# Interface changes in a minibinder against a Deinococcus sensory transduction regulator

The target was a sensory transduction regulator from Deinococcus, possibly a single domain of it. The site ran along its C-terminal helix and spread onto neighbouring loops and an acidic patch. The binder was a helical minibinder of 76 residues. All structures were computed, and every statement about binding came from a prediction rather than a measurement.

Target sequence: MTEQKAVKVARPRSRTAVVKEAVSPMIALRTMLEAHGFSVQDDPEVGLSFMFEGGQYYLPLQSGDQEFYHLLFPNFWALDSDEEYGRALFACDAVNREAKLVKVHTAKSDVWAGVEALHASPEAFIAQLPRYLVLVQEAVRAFREVMLAALEEIEVAAGVS

Starting design: GNYTWQEIVKRTVDILREWAASGSPAEAEVPVEQFREFVRSFTDEEFEQLLSDGSIMSILPRPFKQVLREEVERRA

In the starting model, binder helix 1 laid V9, V13, L16 and W19 along the target stretch from R144 to V160, while binder R17 formed a salt bridge with target E155. Binder I56 and I59 met target I154, binder P61 rested on target W77, and binder K65 paired with target D80 and E84. Each mutant was made from, and compared with, the best design so far, here called the working design. All changes were in the binder.

## Around target W77 and the C-terminal helix

A20Q + P61F ranked far lower than the starting design. A20, in helix 1, had grazed target L148, and P61, in the loop before helix 5, had lain against target W77. The mutant could not be placed confidently on the target, so its contacts were unknown. Both side chains grew, making crowding one possible cause.

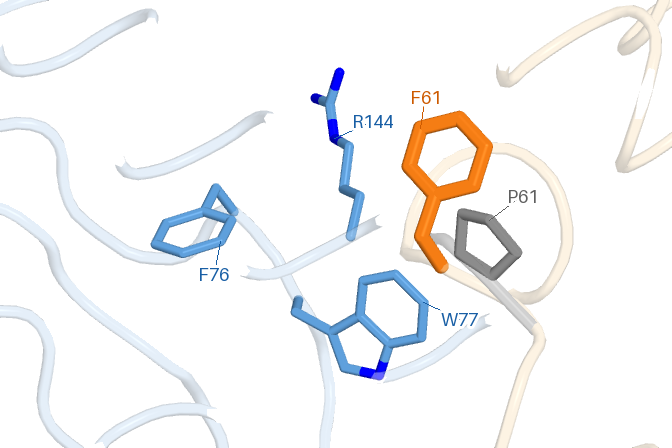
P61F near target F76, W77 and R144, with the old side chain in gray, the new one in orange and target residues in blue. Here and below, any dashes link polar atoms that lie close in one sampled model; the text follows the consensus of the predictions, so the two can differ.

A20V + P61S was also predicted to be severely damaging, and again the model gave no reliable pose. Serine is small, so bulk at position 61 could not explain both results. Losing proline's backbone constraint or enlarging residue 20 might explain them.

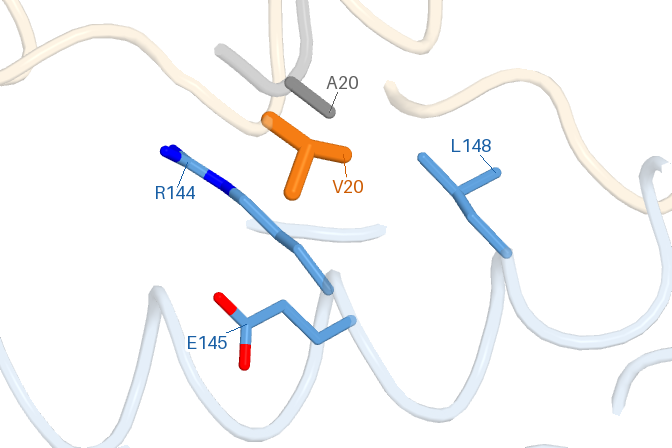
A20V beside target R144, E145 and L148.

K10I + A21Q + S22E + G54H ranked far worse. I10 still touched target V160, Q21 and H54 had no lasting partner, and E22 only brushed target R141. Binder S58 lost its packing against target E83 and E84, but these small shifts did not explain the size of the drop. The starting design remained the working design.

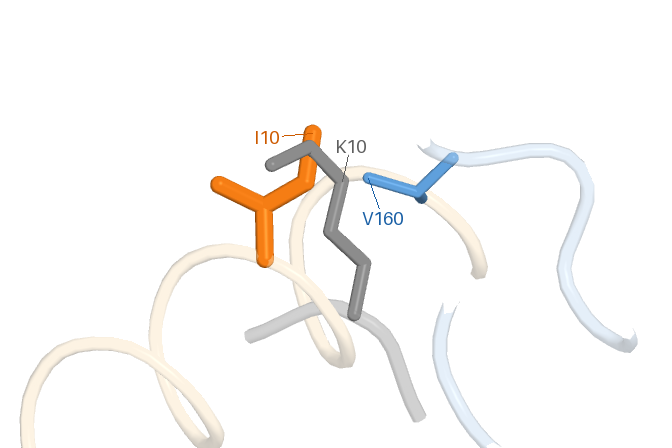
K10I next to target V160.

## The target E53 loop and the flanking contacts

A26N + R69Q was predicted to be advantageous and became the working design. A26, in helix 2, had made no steady contact, whereas N26 lay against target E53 and hydrogen-bonded to its backbone through both main chain and side chain. Asparagine's short amide suits exposed backbone of this kind. Binder W19 also gained contact with target W77. Position 69 stayed off the interface, so N26 was the likelier contributor, although it was not tested alone.

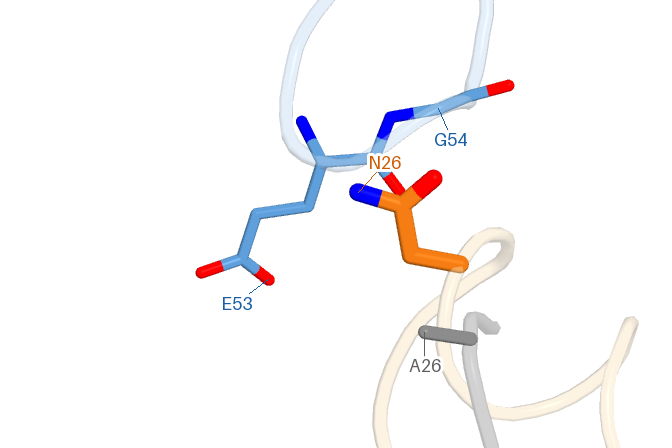
A26N at target E53 and G54.

With R17A + S22T + S24N + P25L, predicted binding was much weaker. T22 gained a backbone hydrogen bond to target R144, and L25 gained one to target E53. However, A17 could not form the salt bridge with target E155, and binder N26 lost its bonds to E53. These losses may have outweighed the gains.

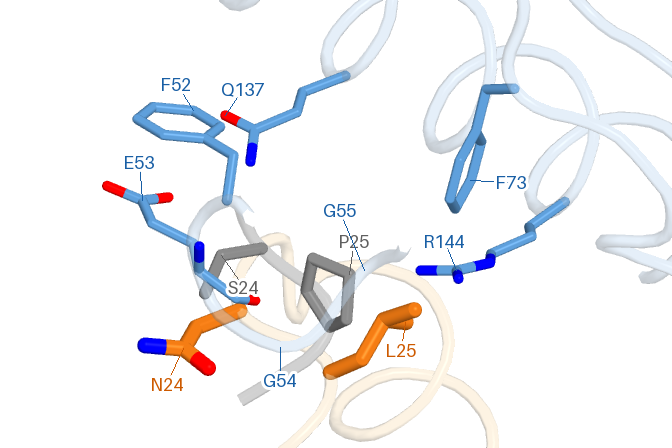
P25L and S24N among target E53, G54, G55 and F73.

L16F + P61D ranked far lower. F16 stayed on target L151, and D61 stayed on target W77 while adding a hydrogen bond to the target A78 backbone. Binder R62 switched its salt bridge from target D80 to D110. A charged, more flexible residue 61 may have suited the aromatic surface poorly, though the larger F16 could also have contributed.

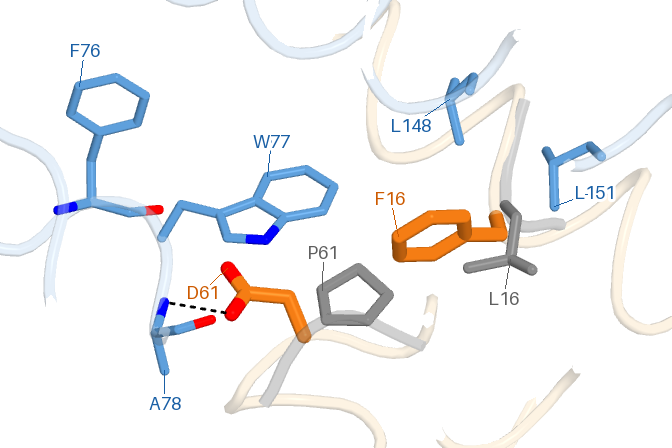
P61D and L16F with target W77, A78, L148 and L151.

V13T + I56R was predicted to be damaging. T13 kept valine's contacts with target L151 and E155 and added a hydrogen bond to the latter, while R56 still met target I154. Binder S55 left I154, and binder N26 lost its bonds to target E53. Placing more polar groups against leucine and isoleucine plausibly cost more than the new bond returned.

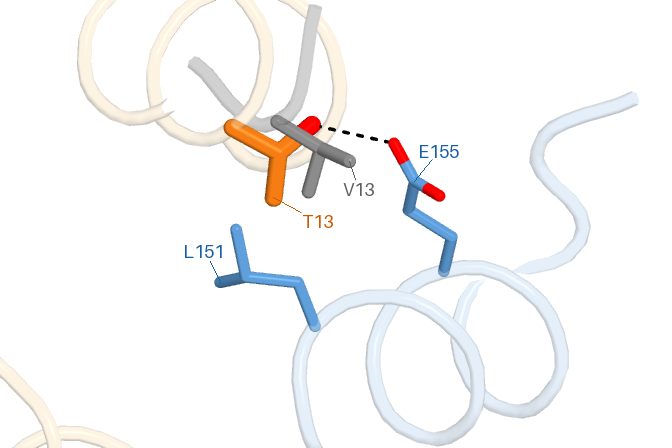
V13T against target L151 and E155.

R17V + S58D ranked worse. V17 only grazed target L151, and the salt bridge to target E155 was gone. D58 kept the backbone hydrogen bond to target R87 but brought negative charge toward the acidic patch. Either electrostatic change could have been responsible.

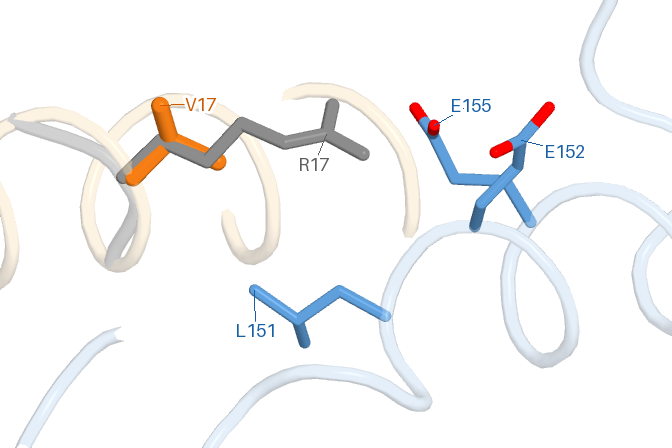
R17V facing target L151, E152 and E155.

For R17P + N26S + A28I + I56R, predicted binding was far weaker, and no trustworthy arrangement of the complex emerged. The changes replaced the binder's partners for target E155, E53 and I154 and enlarged a residue near target R144. Proline within helix 1 may also have disrupted the helix itself.

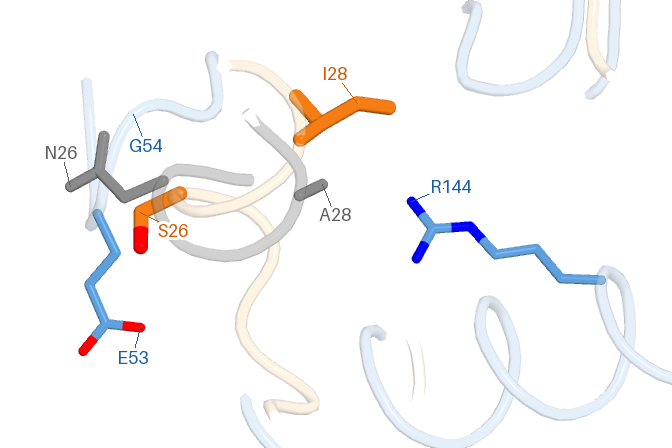
N26S and A28I near target E53, G54 and R144, with the mutant laid onto the earlier design's pose.

Q6L + G23E + N26V + P61M ranked far lower, and its placement was too uncertain to read contacts from. Q6 and G23 had touched the target only lightly, whereas N26 had bonded to target E53 and P61 had rested on target W77. Valine lacks asparagine's hydrogen-bonding amide, and replacing glycine and proline could have reshaped both binder loops.

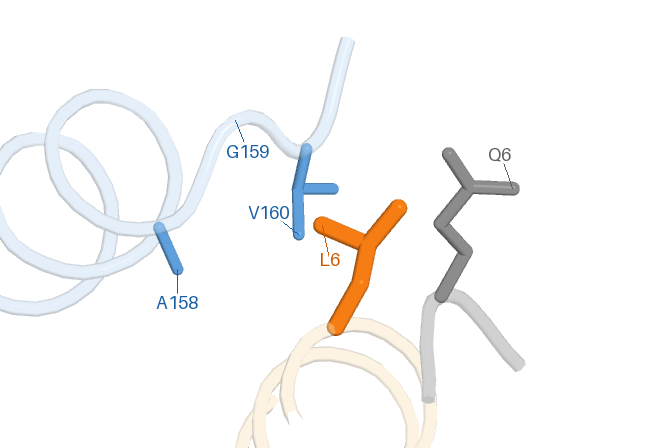
Q6L by target A158, G159 and V160.

R17V + A21L was predicted to be strongly damaging. V17 again gave up the salt bridge with target E155, and L21 merely skimmed target R141 and E145. Binder W19 lost its backbone bond to target R144, and binder I59 left target L148. The drop exceeded that of R17V + S58D, hinting that leucine near charged residues carried a further cost.

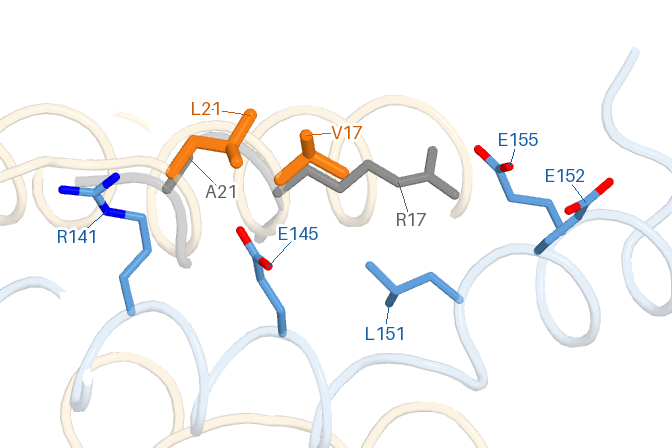
R17V and A21L along target R141, E145, L151 and E155.

## The acidic patch and the surface around target R144

A28S + S58R ranked higher, and both changes were carried into the working design. Where A28 had only brushed target R144, the S28 hydroxyl hydrogen-bonded to it. R58 kept the backbone bond to target R87 and reached target E83 to form a salt bridge, despite lying near the like charge of R87. Either new polar contact could have supplied the gain.

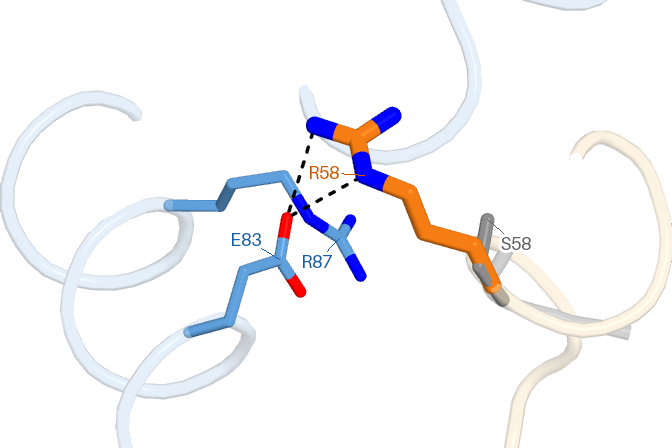
S58R with target E83 and R87.

G1S + W19F was predicted to be tolerated, ranking about level with the working design, and was not kept. Position 1 stayed away from the target. F19 retained the packing and backbone bond at target R144 but lost tryptophan's reach to target W77 and L148. A smaller aromatic ring therefore appeared sufficient here.

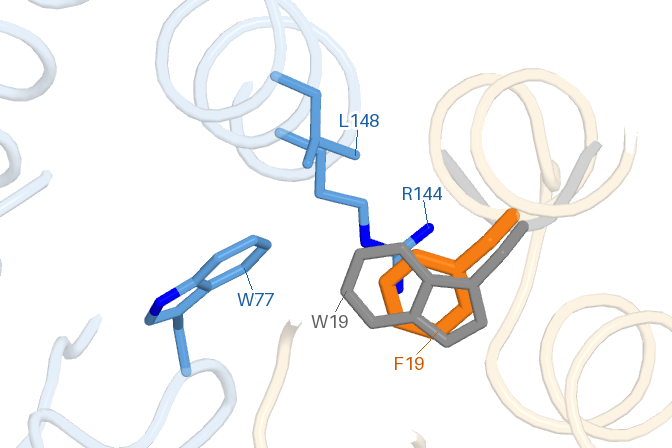
W19F among target W77, R144 and L148.

A20P + R62Y ranked far worse. P20 pressed more closely on target R144 and L148 than alanine had, while neighbouring binder W19 lost its backbone bond to R144. Y62 still touched target A78 but could not replace the salt bridge with target D80. A distorted end of helix 1 and the missing charge were both plausible causes.

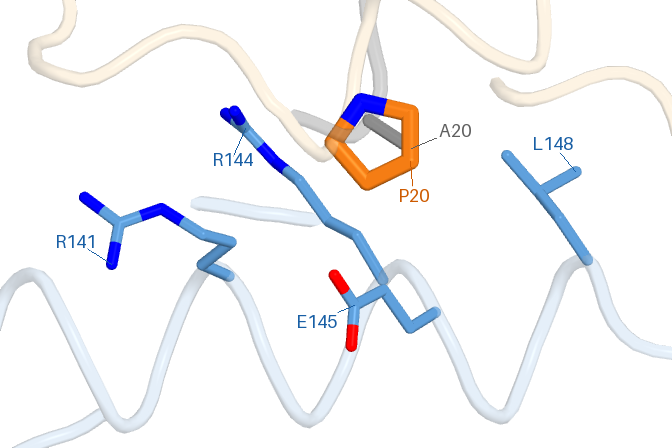
A20P beside target R141, R144, E145 and L148.

## Along the target's C-terminal helix and across to W77

Q6L + V13E gave much weaker predicted binding. L6 lay on target A158 and G159 but lacked glutamine's hydrogen bond to the A158 backbone. E13 put a carboxylate against target L151 and close to target E155, where valine had offered a nonpolar surface. Repulsion probably contributed, and binder V9 and K10 also lost contact with target V160.

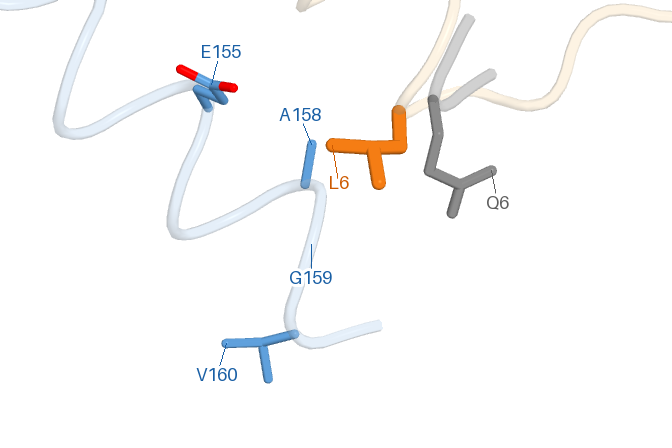
Q6L near target E155, A158, G159 and V160.

W19F + A20E ranked lower. F19 made the same contacts as before, while E20 lay against target R144, L148 and the like-charged E145. Binder G23 exchanged its backbone bond to target R141 for one to target Q137. Since W19F had been tolerated alongside G1S, A20E was the probable cause, through its size or its charge.

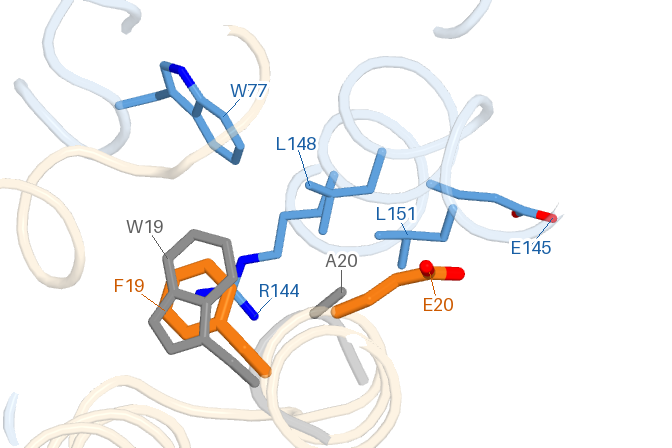
A20E and W19F with target W77, R144, E145 and L148.

P61W + K65R was predicted to be highly damaging. R65 preserved the salt bridges with target D80 and E84, and W61 still touched target W77, so the local contacts offered little explanation. Farther away, binder G23 and S24 lost their contacts with target R141 and E53. Replacing proline with a large ring was the less conservative change and the likelier cause.

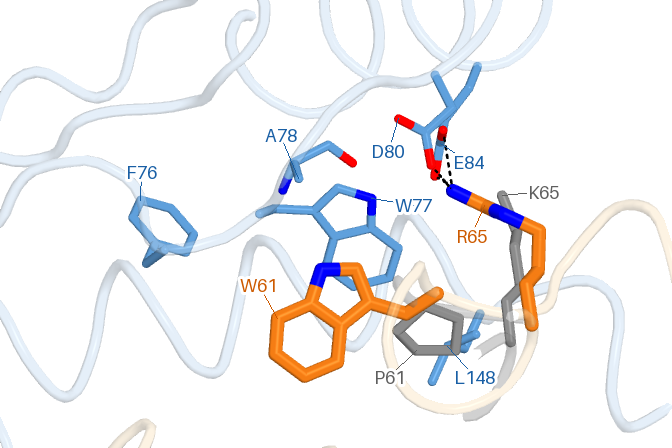
K65R and P61W by target W77, A78, D80 and E84.

With V13A + S22A + Q49R + S55D, predicted binding was stronger, and this mutant became the working design. A13 kept target L151 and E155, D55 kept target I154, A22 grazed target R141, and R49 had no steady partner. Binder W5 and Q6 gained contacts with target A158 and G159, perhaps because the smaller A13 let helix 1 settle differently. Binder S28 lost its bond to target R144 and binder R58 its bridge to target E83, so neither seemed indispensable. No single change could be credited.

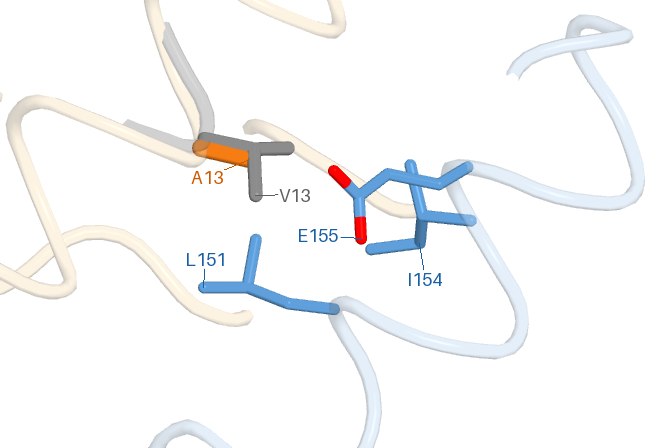
V13A against target L151, I154 and E155.

P61N + K65A ranked worse and was not kept. N61 remained on target W77, but A65 lost the salt bridges with target D80 and E84 and made no lasting contact in their place. Removing a positive charge from the acidic patch was a plausible cost, though it could not be separated from the loss of proline.

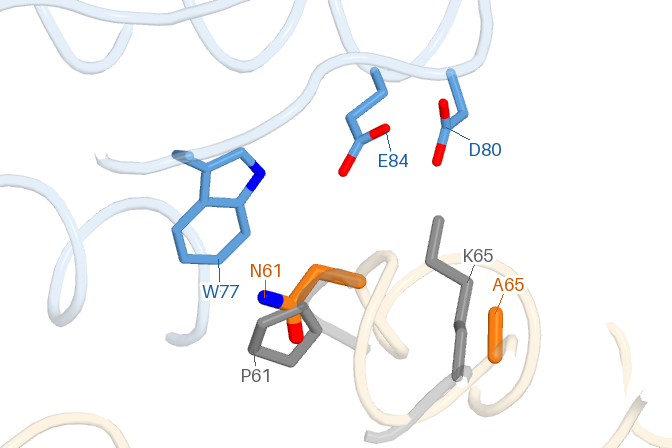
P61N and K65A near target W77, D80 and E84.

## The whole interface

The best design carried V13A + S22A + A26N + A28S + Q49R + S55D + S58R + R69Q. It ranked far higher than the starting design, and its interface was predicted with confidence.

Final design: GNYTWQEIVKRTADILREWAAAGSPNESEVPVEQFREFVRSFTDEEFERLLSDGDIMRILPRPFKQVLQEEVERRA

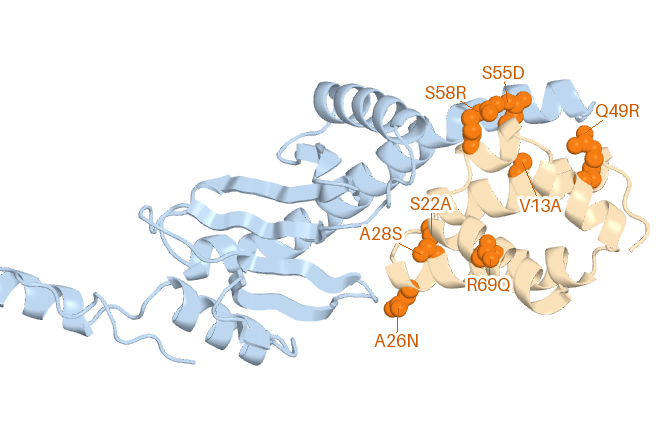
The final complex, with the target in pale blue, the binder in pale orange and side chains that differ from the start as orange spheres.

The predictions favored a largely nonpolar binder face along the target's C-terminal helix. V9, A13, L16, I56 and I59 covered the region around target L151 and I154, and an aromatic residue at position 19, tryptophan or phenylalanine, lay against target R144. Binder position 13 suited alanine or valine, and position 20 fared best as alanine.

Around that face, the predictions favored matched polar groups: binder R17 opposite target E155, binder R62 and K65 at the acidic patch of target D80 and E84, and the amide of binder N26 against the target E53 backbone. Proline was favored at binder position 61, against target W77. Every mutant that replaced R17, A20 or P61 ranked lower, although each also carried other changes.

The predictions argued against proline in helix 1, acidic residues at binder positions 13 and 20, and removal of the positive charges at 17, 62 and 65. Several mutants gained hydrogen bonds and still ranked lower, so a new contact was best judged together with whatever the rest of the interface gave up.